# A nanobody interface with ribosome-binding factor A

The target was ribosome-binding factor A from Bacteroidota, a bacterial protein that helps the small ribosomal subunit mature. Its site combined hydrophobic side chains on a beta sheet with an adjoining loop and an acidic stretch near the C-terminus.

Target sequence: MYTKRQNKVSRMLQKEMALIFQSSGLSIRKEIMITVSLVRVSPDLSIAKVYLSIFAVGLEPLSSAAMEIKETALKEVNRHTIELRKKLAARVRNQLKAVPQIKFFLDDSIDYDENIENLINLK

Starting nanobody (VHH) sequence: EVQLVESGGGLVQPGRSLTLSCAASGFTVSDYYMGWYRQAPGKQRELVAAIFGQQIRYADSVKGRFTISRDNAKNSIYLQMNSLRPEDTALYYCAAYRNFRGGKEYWGQGTQVTVSS

In silico complex, binder last:
Amino acid sequence: MYTKRQNKVSRMLQKEMALIFQSSGLSIRKEIMITVSLVRVSPDLSIAKVYLSIFAVGLEPLSSAAMEIKETALKEVNRHTIELRKKLAARVRNQLKAVPQIKFFLDDSIDYDENIENLINLK
Amino acid sequence: EVQLVESGGGLVQPGRSLTLSCAASGFTVSDYYMGWYRQAPGKQRELVAAIFGQQIRYADSVKGRFTISRDNAKNSIYLQMNSLRPEDTALYYCAAYRNFRGGKEYWGQGTQVTVSS
């Protein structure tokens, strides 16, 4: 279960990271699309897991070539974590005293219990 | 049940325009990667245009002539095809994909576009 503060920070970081990817030349290639699906922050707000939707444009979505491109794109994003975190820090400096460390993942690794079960069950 | 139904294909002269429609049911189009693909006889199926969120991509061969759009109220995507050429002749497919743990892709039956004098 996430606190109200964790949820608020997570939604803010999701919005700001999406803007960074939308305007960045870093990961924008005509052969891929990258968006932010979800951000999860730790209880102490020190770490943010950023889940990305990456699509290999021009290939059929479930082909092995498309999957390899997605994994390669994720590795490239992770190689630029320091730069991306600096951009995030500049955008949220008036809302957060300390910007969490960030780690990037594909959104197909999102824990089923934390997201999909809640949506399916509609508690 | 998920369905994608393409329409709007036909026979047209070079230089003319067509609008293709893809009506979706069983899911919300704004939550999905949606794309137009085409396959000419004897060729591999290729991307024409794709949309997800605020991002749009076009194949180089159609850039500047074709426009993809999404209408959330009608749960549909469209392909406006201007300045049609004989090499645009193909069976055009609508596709949808969301990578949601075990991701699944959906395809329509296709609509034929023929560009000839």

Residues are numbered sequentially along each chain, without an antibody numbering scheme. However plausible, the structures and binding effects described here were all predicted, and none was measured.

In the starting design, binder Tyr33 and Phe52 lay against target Met33 and Phe55, while binder Gln55 and Arg57 hydrogen-bonded to the backbone of a target strand. The binder's framework met the adjoining loop, with Tyr37 bonded to the backbone of target Leu59 and Arg45 in a salt bridge with target Glu60. CDR3 reached toward the acidic stretch.

## The CDR3 loop and Tyr33 of CDR1

The first design changed binder arginine 101, a CDR3 residue resting against target Tyr112, to proline. Swapping in proline was predicted to make the nanobody a stronger binder, and this became the best design so far. Pro101 had no lasting contact with the target, but binder Asn99 gained a hydrogen bond to target Lys70 and packing against target Asp107. The benefit was probably indirect, with proline favoring a bend that positioned its neighbors.

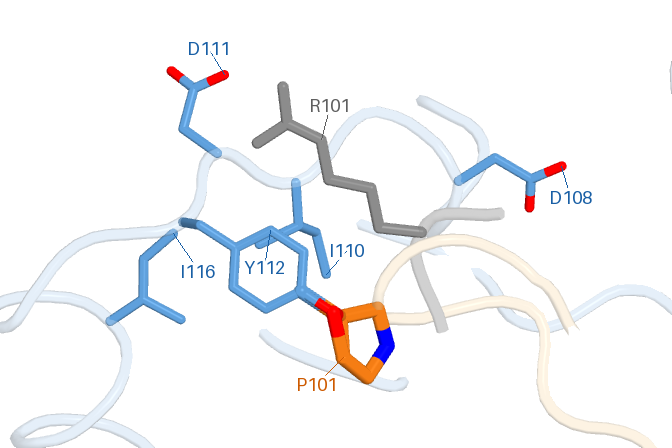
Arginine 101 to proline, with the old side chain in gray, the new one in orange, and target residues including Ile110 and Tyr112 in blue. These views use one predicted model apiece and draw its polar contacts as dashes; a bond that most other predictions lack is treated as absent in the text.

Building on the proline design, the next changed binder phenylalanine 100 to threonine. The CDR3 ring had lain against target Asp107, Ile110 and Ile116. With threonine, the modelled complex seemed far more loosely bound, and the change was dropped. No reliable binding arrangement emerged, but a short polar side chain was probably unable to cover the target's isoleucines as the ring had.

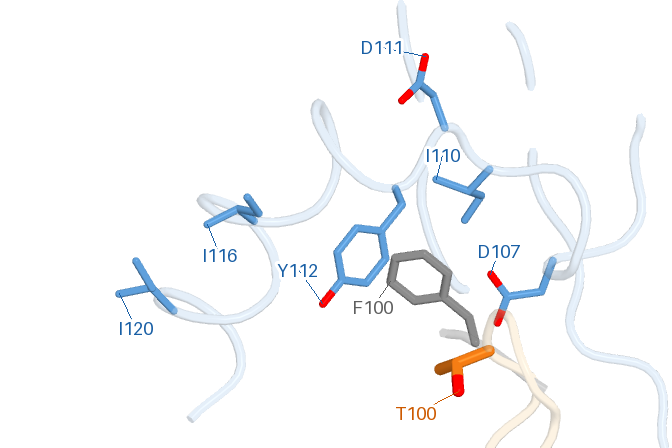
Phenylalanine 100 to threonine, near target Asp107, Ile110 and Ile116.

Binder tyrosine 33 to alanine was then paired with phenylalanine 100 to serine. Tyr33 in CDR1 had covered target Met33 and Phe55, while Phe100 had met target Asp107, Ile110 and Ile116. The pair was expected to lower affinity sharply and was set aside. The binder could not be placed with confidence. Removing aromatic rings from separate patches plausibly cost too much buried surface, though the share of each was unknown.

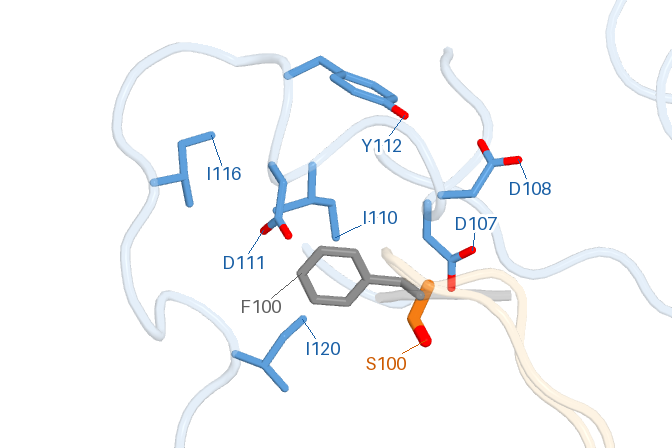
Phenylalanine 100 to serine, near target Asp107, Ile110, Tyr112 and Ile116.

Another CDR3 design changed tyrosine 97 to phenylalanine and asparagine 99 to isoleucine. The tyrosine had contacted target Phe55, Pro61 and Leu62, and the asparagine had hydrogen-bonded to target Lys70 and Asp107. Swapping in both was predicted to leave a much weaker binder, so neither was kept. Its placement was uncertain. Isoleucine's side chain cannot form the amide's hydrogen bonds, a likely cost, although loss of the tyrosine hydroxyl could also have mattered.

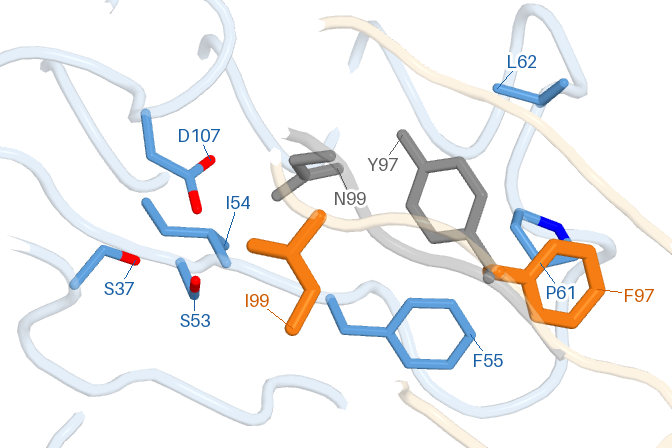
Tyrosine 97 to phenylalanine and asparagine 99 to isoleucine, overlaid on the earlier pose near target Phe55, Pro61 and Asp107.

Binder proline 101, which had no persistent target contact, was next changed to valine. With valine, the computed complex seemed more loosely bound, and proline stayed. There was no dependable model of the new interface, so contacts did not explain the result. Beta-branched valine prefers an extended backbone and may have suited a bend in CDR3 less well.

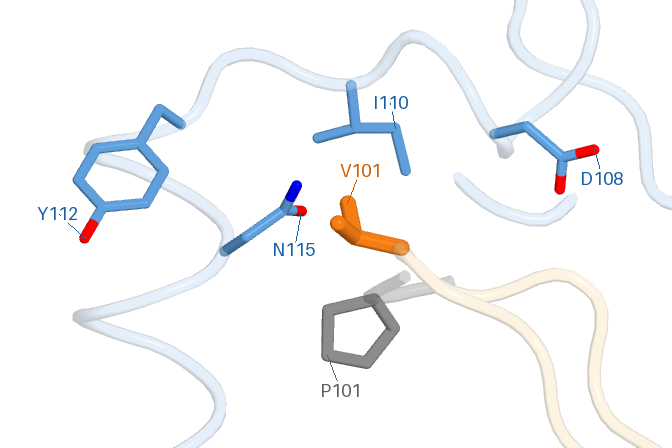
Proline 101 to valine, near target Asp108, Ile110 and Tyr112.

## CDR2 and the flanks of CDR3

In CDR2, isoleucine 56 to tyrosine came with arginine 57 to valine. The isoleucine had only grazed target Met33, whereas the arginine had bonded to the backbone of target Lys30 and Ile32 and lain along target Met33 and Val57. These changes were expected to lower affinity greatly and were discarded. No convincing pose was found. Valine lacks arginine's reach and hydrogen-bond donors, but the bulkier tyrosine might have contributed too.

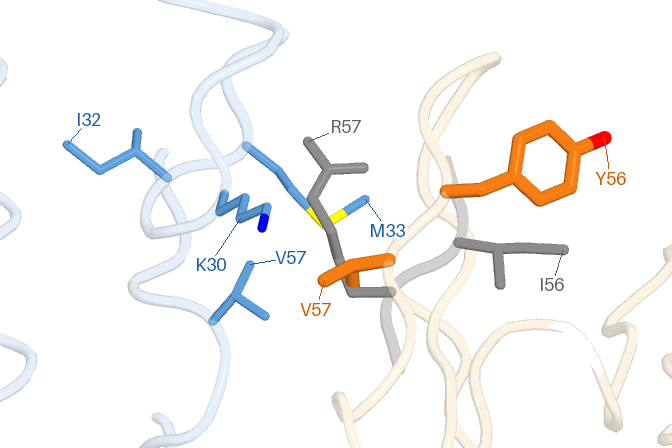
Isoleucine 56 to tyrosine and arginine 57 to valine, near target Lys30, Ile32, Met33 and Val57.

Back in CDR3, tyrosine 97 to histidine was combined with asparagine 99 to leucine. The old ring had met target Phe55, Pro61 and Leu62, and the old amide had bonded to target Lys70 and Asp107. Swapping in this pair gave a far weaker predicted binder, which was not pursued. Its binding geometry was unresolved. The design put a more polar ring on a hydrophobic patch and a hydrocarbon among charged partners, and either mismatch could have been responsible.

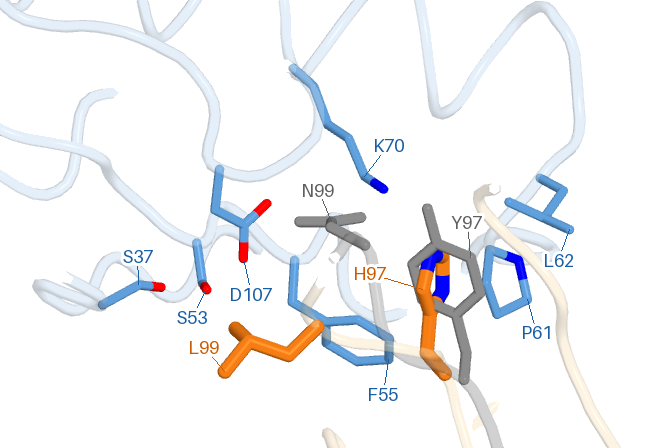
Tyrosine 97 to histidine and asparagine 99 to leucine, near target Phe55, Pro61, Lys70 and Asp107.

Binder arginine 57 to phenylalanine was tried alone, replacing the side chain that bonded to the backbone of target Lys30 and Ile32. With phenylalanine, the modelled complex seemed more loosely bound, and arginine was retained. The new contacts could not be assigned reliably. A ring could in principle cover target Met33 and Val57, so the loss suggested that hydrophobic contact was no substitute for the backbone hydrogen bonds.

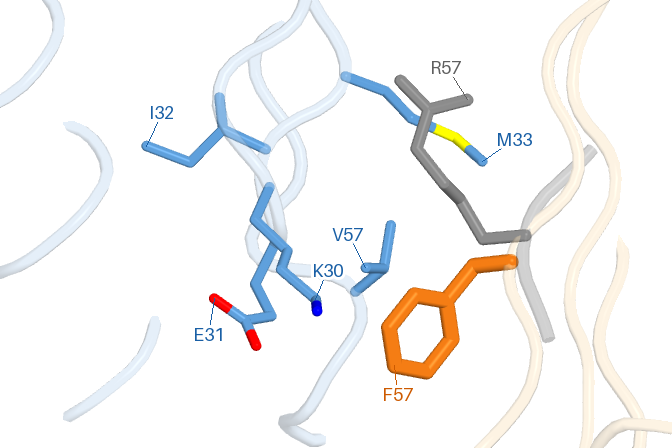
Arginine 57 to phenylalanine, near target Lys30, Ile32, Met33 and Val57.

The following design changed binder arginine 57 to lysine and glutamate 105 to glycine. The arginine had held the target backbone at Lys30 and Ile32. The glutamate, in CDR3, had touched target Leu62 and bonded to its backbone, while sitting close to the like charge of target Glu60. Together the changes were expected to lower affinity substantially, and both were dropped. No trustworthy pose resulted. Lysine keeps the charge but lacks arginine's flat array of donors, and any repulsion relieved by glycine apparently did not offset what the pair removed.

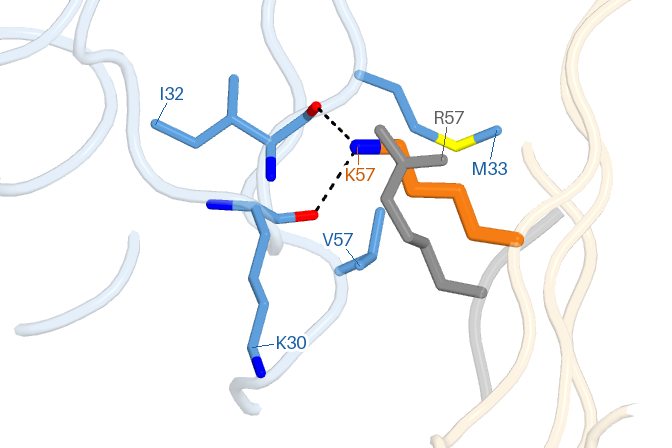
Arginine 57 to lysine, near target Lys30, Ile32, Met33 and Val57.

Binder arginine 57 to glycine was then joined with tyrosine 97 to asparagine. The arginine had engaged the target strand around Ile32 and Met33, and the tyrosine had covered target Phe55, Pro61 and Leu62. Swapping in both was predicted to leave a much weaker binder, so the best design so far still carried only Pro101. The variant had no well-defined placement. Losing the CDR2 side chain and setting an amide against hydrophobic residues were both plausible costs.

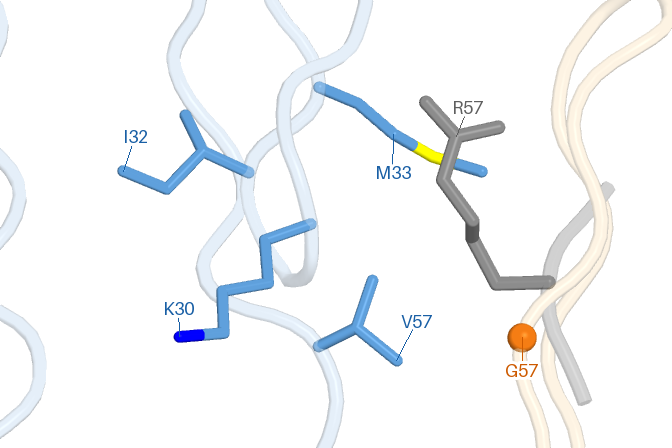
Arginine 57 to glycine, near target Lys30, Ile32, Met33 and Val57.

## Around target Phe55 and Val57

The next design changed binder tyrosine 97 to alanine and proline 101 to glycine. The tyrosine had rested on target Phe55, Pro61 and Leu62, while the proline had no regular partner. With both changes, the modelled complex seemed far more tightly bound, and this became the best design so far.

Binder Ala97 still touched target Phe55 and Pro61, and Gly101 brushed target Tyr112. Binder Asn99 left target Asp107 and formed hydrogen bonds to target Ser53 and the backbone of target Ile54. A smaller residue at 97 may have let CDR3 settle against the sheet, while glycine, like proline, can accommodate a turn. Neither change was tested alone, so the credit belonged to the pair.

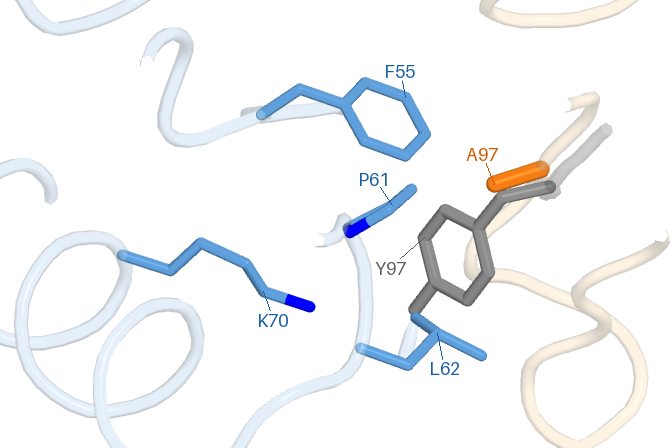
Tyrosine 97 to alanine, near target Phe55, Pro61, Leu62 and Lys70.

With Ala97 and Gly101 carried forward, binder glycine 103 was changed to tyrosine. This CDR3 glycine had made only glancing contact with target Leu62. The change was expected to lower affinity markedly and was rejected. The new ring lay against target Pro61 and Leu62, but binder Tyr33 lost target Pro61, and binder Tyr37 lost its bond to the backbone of target Leu59 and its contact with target Glu60. The added bulk seemed to gain local contact by displacing the target loop from the framework.

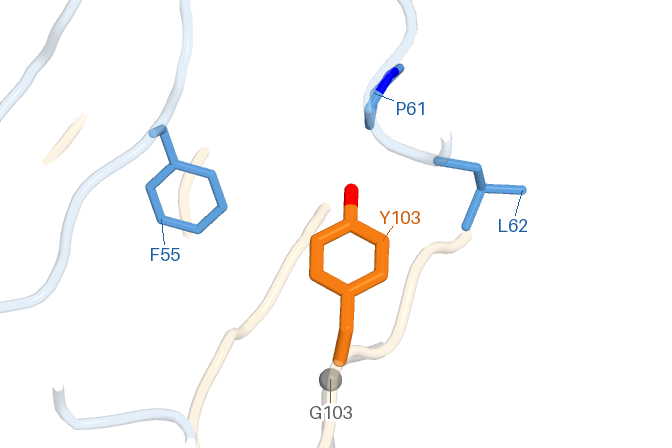
Glycine 103 to tyrosine, near target Phe55, Pro61 and Leu62.

Binder asparagine 99 to arginine followed. The asparagine had been bonded to target Ser53, Lys70 and the Ile54 backbone, and had touched target Phe55 and Asp108. Swapping in arginine was predicted to produce a far weaker binder, and it was not adopted. The complex could not be modelled confidently. Despite the acidic residues nearby, arginine was probably too long for this space, and it may have been repelled by target Lys70.

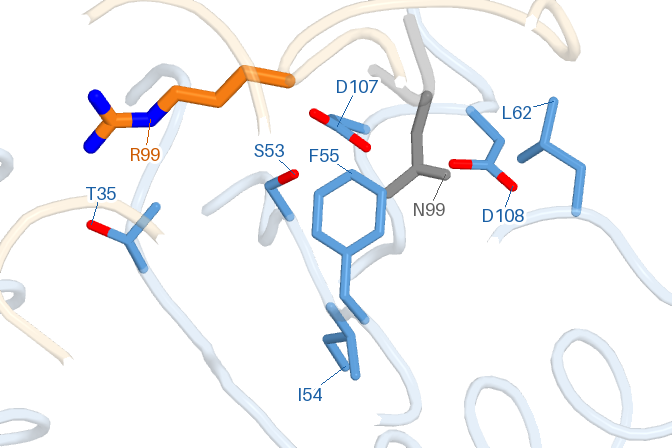
Asparagine 99 to arginine, overlaid on the earlier pose near target Ser53, Ile54, Phe55 and Asp108.

In CDR2, arginine 57 was changed to tyrosine. At this stage the arginine bonded to the backbone of target Ile32 and lay against target Met33 and Val57. With tyrosine, the computed complex seemed much more loosely bound, and arginine stayed. No reliable pose was available, but a hydroxyl on a rigid ring presumably could not reach the backbone as flexible arginine did.

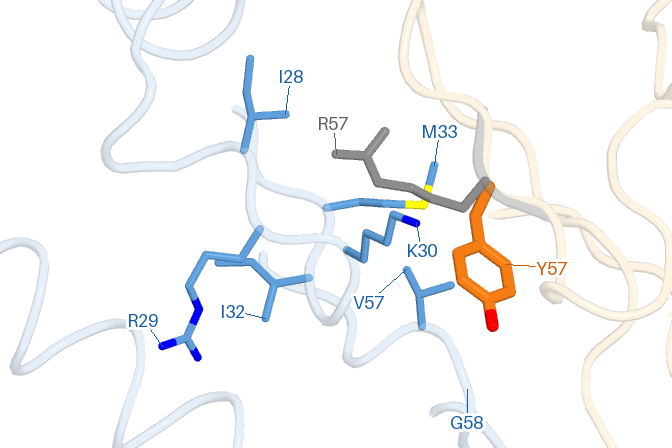
Arginine 57 to tyrosine, overlaid on the earlier pose near target Lys30, Ile32, Met33 and Val57.

Binder asparagine 99 to threonine replaced the amide that bonded to target Ser53, Lys70 and the Ile54 backbone. This change was expected to raise affinity, and it joined Ala97 and Gly101 in the best design so far. Thr99 kept the bond to target Ser53 and the contact with target Phe55, and it bonded to target Asp107 in place of Lys70 and Ile54. Its compact pairing of hydroxyl and methyl groups probably suited a spot where polar residues bordered an aromatic ring.

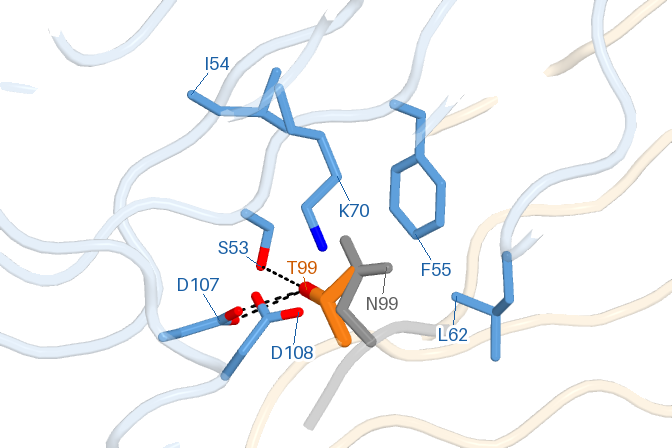
Asparagine 99 to threonine, near target Ser53, Phe55, Lys70 and Asp107.

Binder arginine 57 to tyrosine was then tried alongside Thr99. The arginine had still been bonded to the backbone of target Ile32, next to target Met33 and Val57. Swapping in tyrosine again gave a much weaker predicted binder, which was set aside. Its placement remained uncertain, suggesting that the altered CDR3 had not eased the dependence on arginine in CDR2.

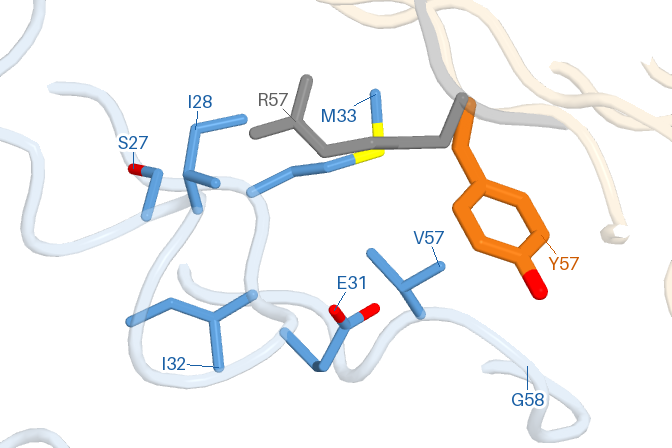
Arginine 57 to tyrosine, overlaid on the earlier pose near target Glu31, Ile32, Met33 and Val57.

## CDR1 and the surrounding contacts

Binder tyrosine 33 to leucine was combined with alanine 97 to leucine. Both old residues had touched target Phe55 and Pro61, and the tyrosine also met target Met33. The pair was expected to lower affinity greatly and was not kept.

Leu97 retained alanine's partners, while Leu33 exchanged target Pro61 for Val57. Binder Tyr37 moved its hydrogen bond from the backbone of target Leu59 to that of Val57 and lost target Glu60. Binder Leu47 shifted from target Gly58 to Val57, and binder Arg57 gained a bond to the backbone of target Ser27. The target loop appeared to have been reseated less favorably, an effect that either leucine could have caused.

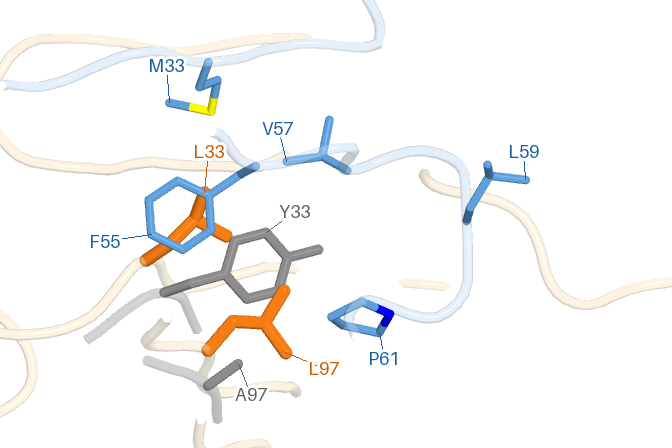
Tyrosine 33 to leucine and alanine 97 to leucine, near target Met33, Phe55, Val57 and Pro61.

Binder tyrosine 33 to leucine was also paired with glutamate 105 to tyrosine. Tyr33 had spanned target Met33, Phe55 and Pro61, while Glu105 had touched target Pro61 and Leu62 and bonded to the latter's backbone. With these changes, the modelled complex seemed far more loosely bound, and both were dropped.

The binder shifted, leaving Leu33 against only target Phe55 and Tyr105 against only target Pro61. Binder Leu47 gained target Val57, but binder Tyr37 lost target Leu59 and Glu60, and binder Ala97 lost target Pro61. A poorer hold on the loop probably outweighed removal of the like charge near target Glu60.

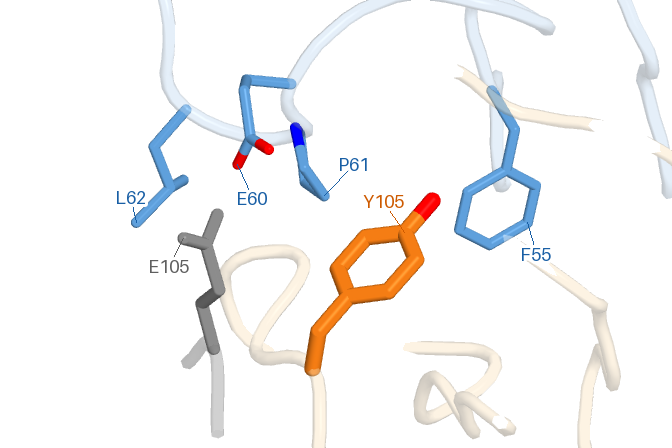
Glutamate 105 to tyrosine, near target Phe55, Glu60, Pro61 and Leu62.

Another design changed binder tyrosine 33 to tryptophan and arginine 57 to histidine. Both had contacted target Met33, with the tyrosine also on target Phe55 and Pro61 and the arginine bonded to the backbone of target Ile32. The combination was expected to lower affinity steeply and was discarded. It yielded no dependable arrangement. Tryptophan may have crowded the patch, or histidine may have fallen short of the backbone.

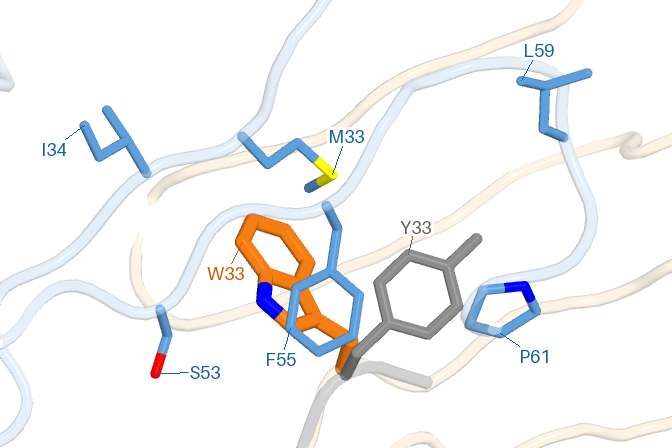
Tyrosine 33 to tryptophan, overlaid on the earlier pose near target Met33, Phe55 and Pro61.

## The whole interface

The best design overall carried tyrosine 97 to alanine, asparagine 99 to threonine and arginine 101 to glycine. It was predicted to bind far more strongly than the start, and its interface was modelled with confidence.

Final sequence: EVQLVESGGGLVQPGRSLTLSCAASGFTVSDYYMGWYRQAPGKQRELVAAIFGQQIRYADSVKGRFTISRDNAKNSIYLQMNSLRPEDTALYYCAAARTFGGGKEYWGQGTQVTVSS

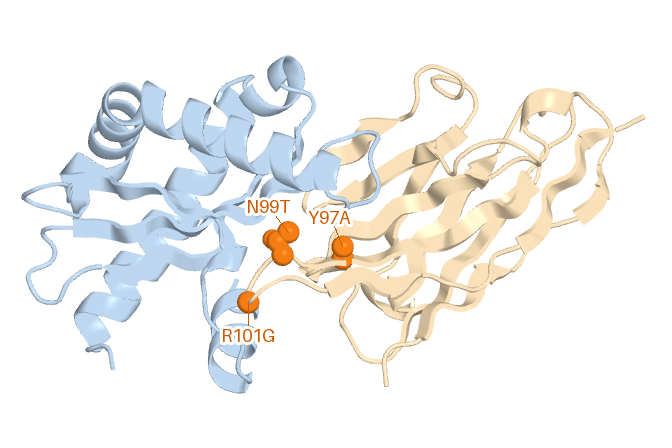
The whole final complex, with the target in pale blue, the binder in pale orange and the side chains that differ from the start as orange spheres.

The predictions favored aromatic cover for target Met33 and Phe55, supplied by binder Tyr33 and Phe52, next to an arginine at binder position 57 that reached the backbone of target Ile32. Every design replacing Arg57 or Tyr33 fared worse, although Tyr33 was never changed alone. Along the target loop from Leu59 to Leu62, the favored design used binder Tyr37 and Glu105 for hydrogen bonds to the backbone, with binder Arg45 and Trp107 against target Glu60. Binder Tyr37, Arg45, Phe52 and Trp107 were never varied, so their roles rested on modelled contacts alone.

In CDR3, the predictions favored small Ala97 together with flexible Gly101, whose backbone bonded to that of target Ile110. They also favored a compact hydrogen-bonding residue at 99, with threonine the best of those tried, and a large hydrophobic ring at 100, where phenylalanine finally lay against target Asp107, Tyr112, Glu117 and Ile120. They disfavored arginine at 99, a small polar residue at 100, valine at 101 and a bulky ring at 103, and paired changes also cast doubt on purely hydrophobic residues at 99. Designs that gained contacts while breaking the bond between binder Tyr37 and target Leu59 were consistently predicted to bind much more weakly.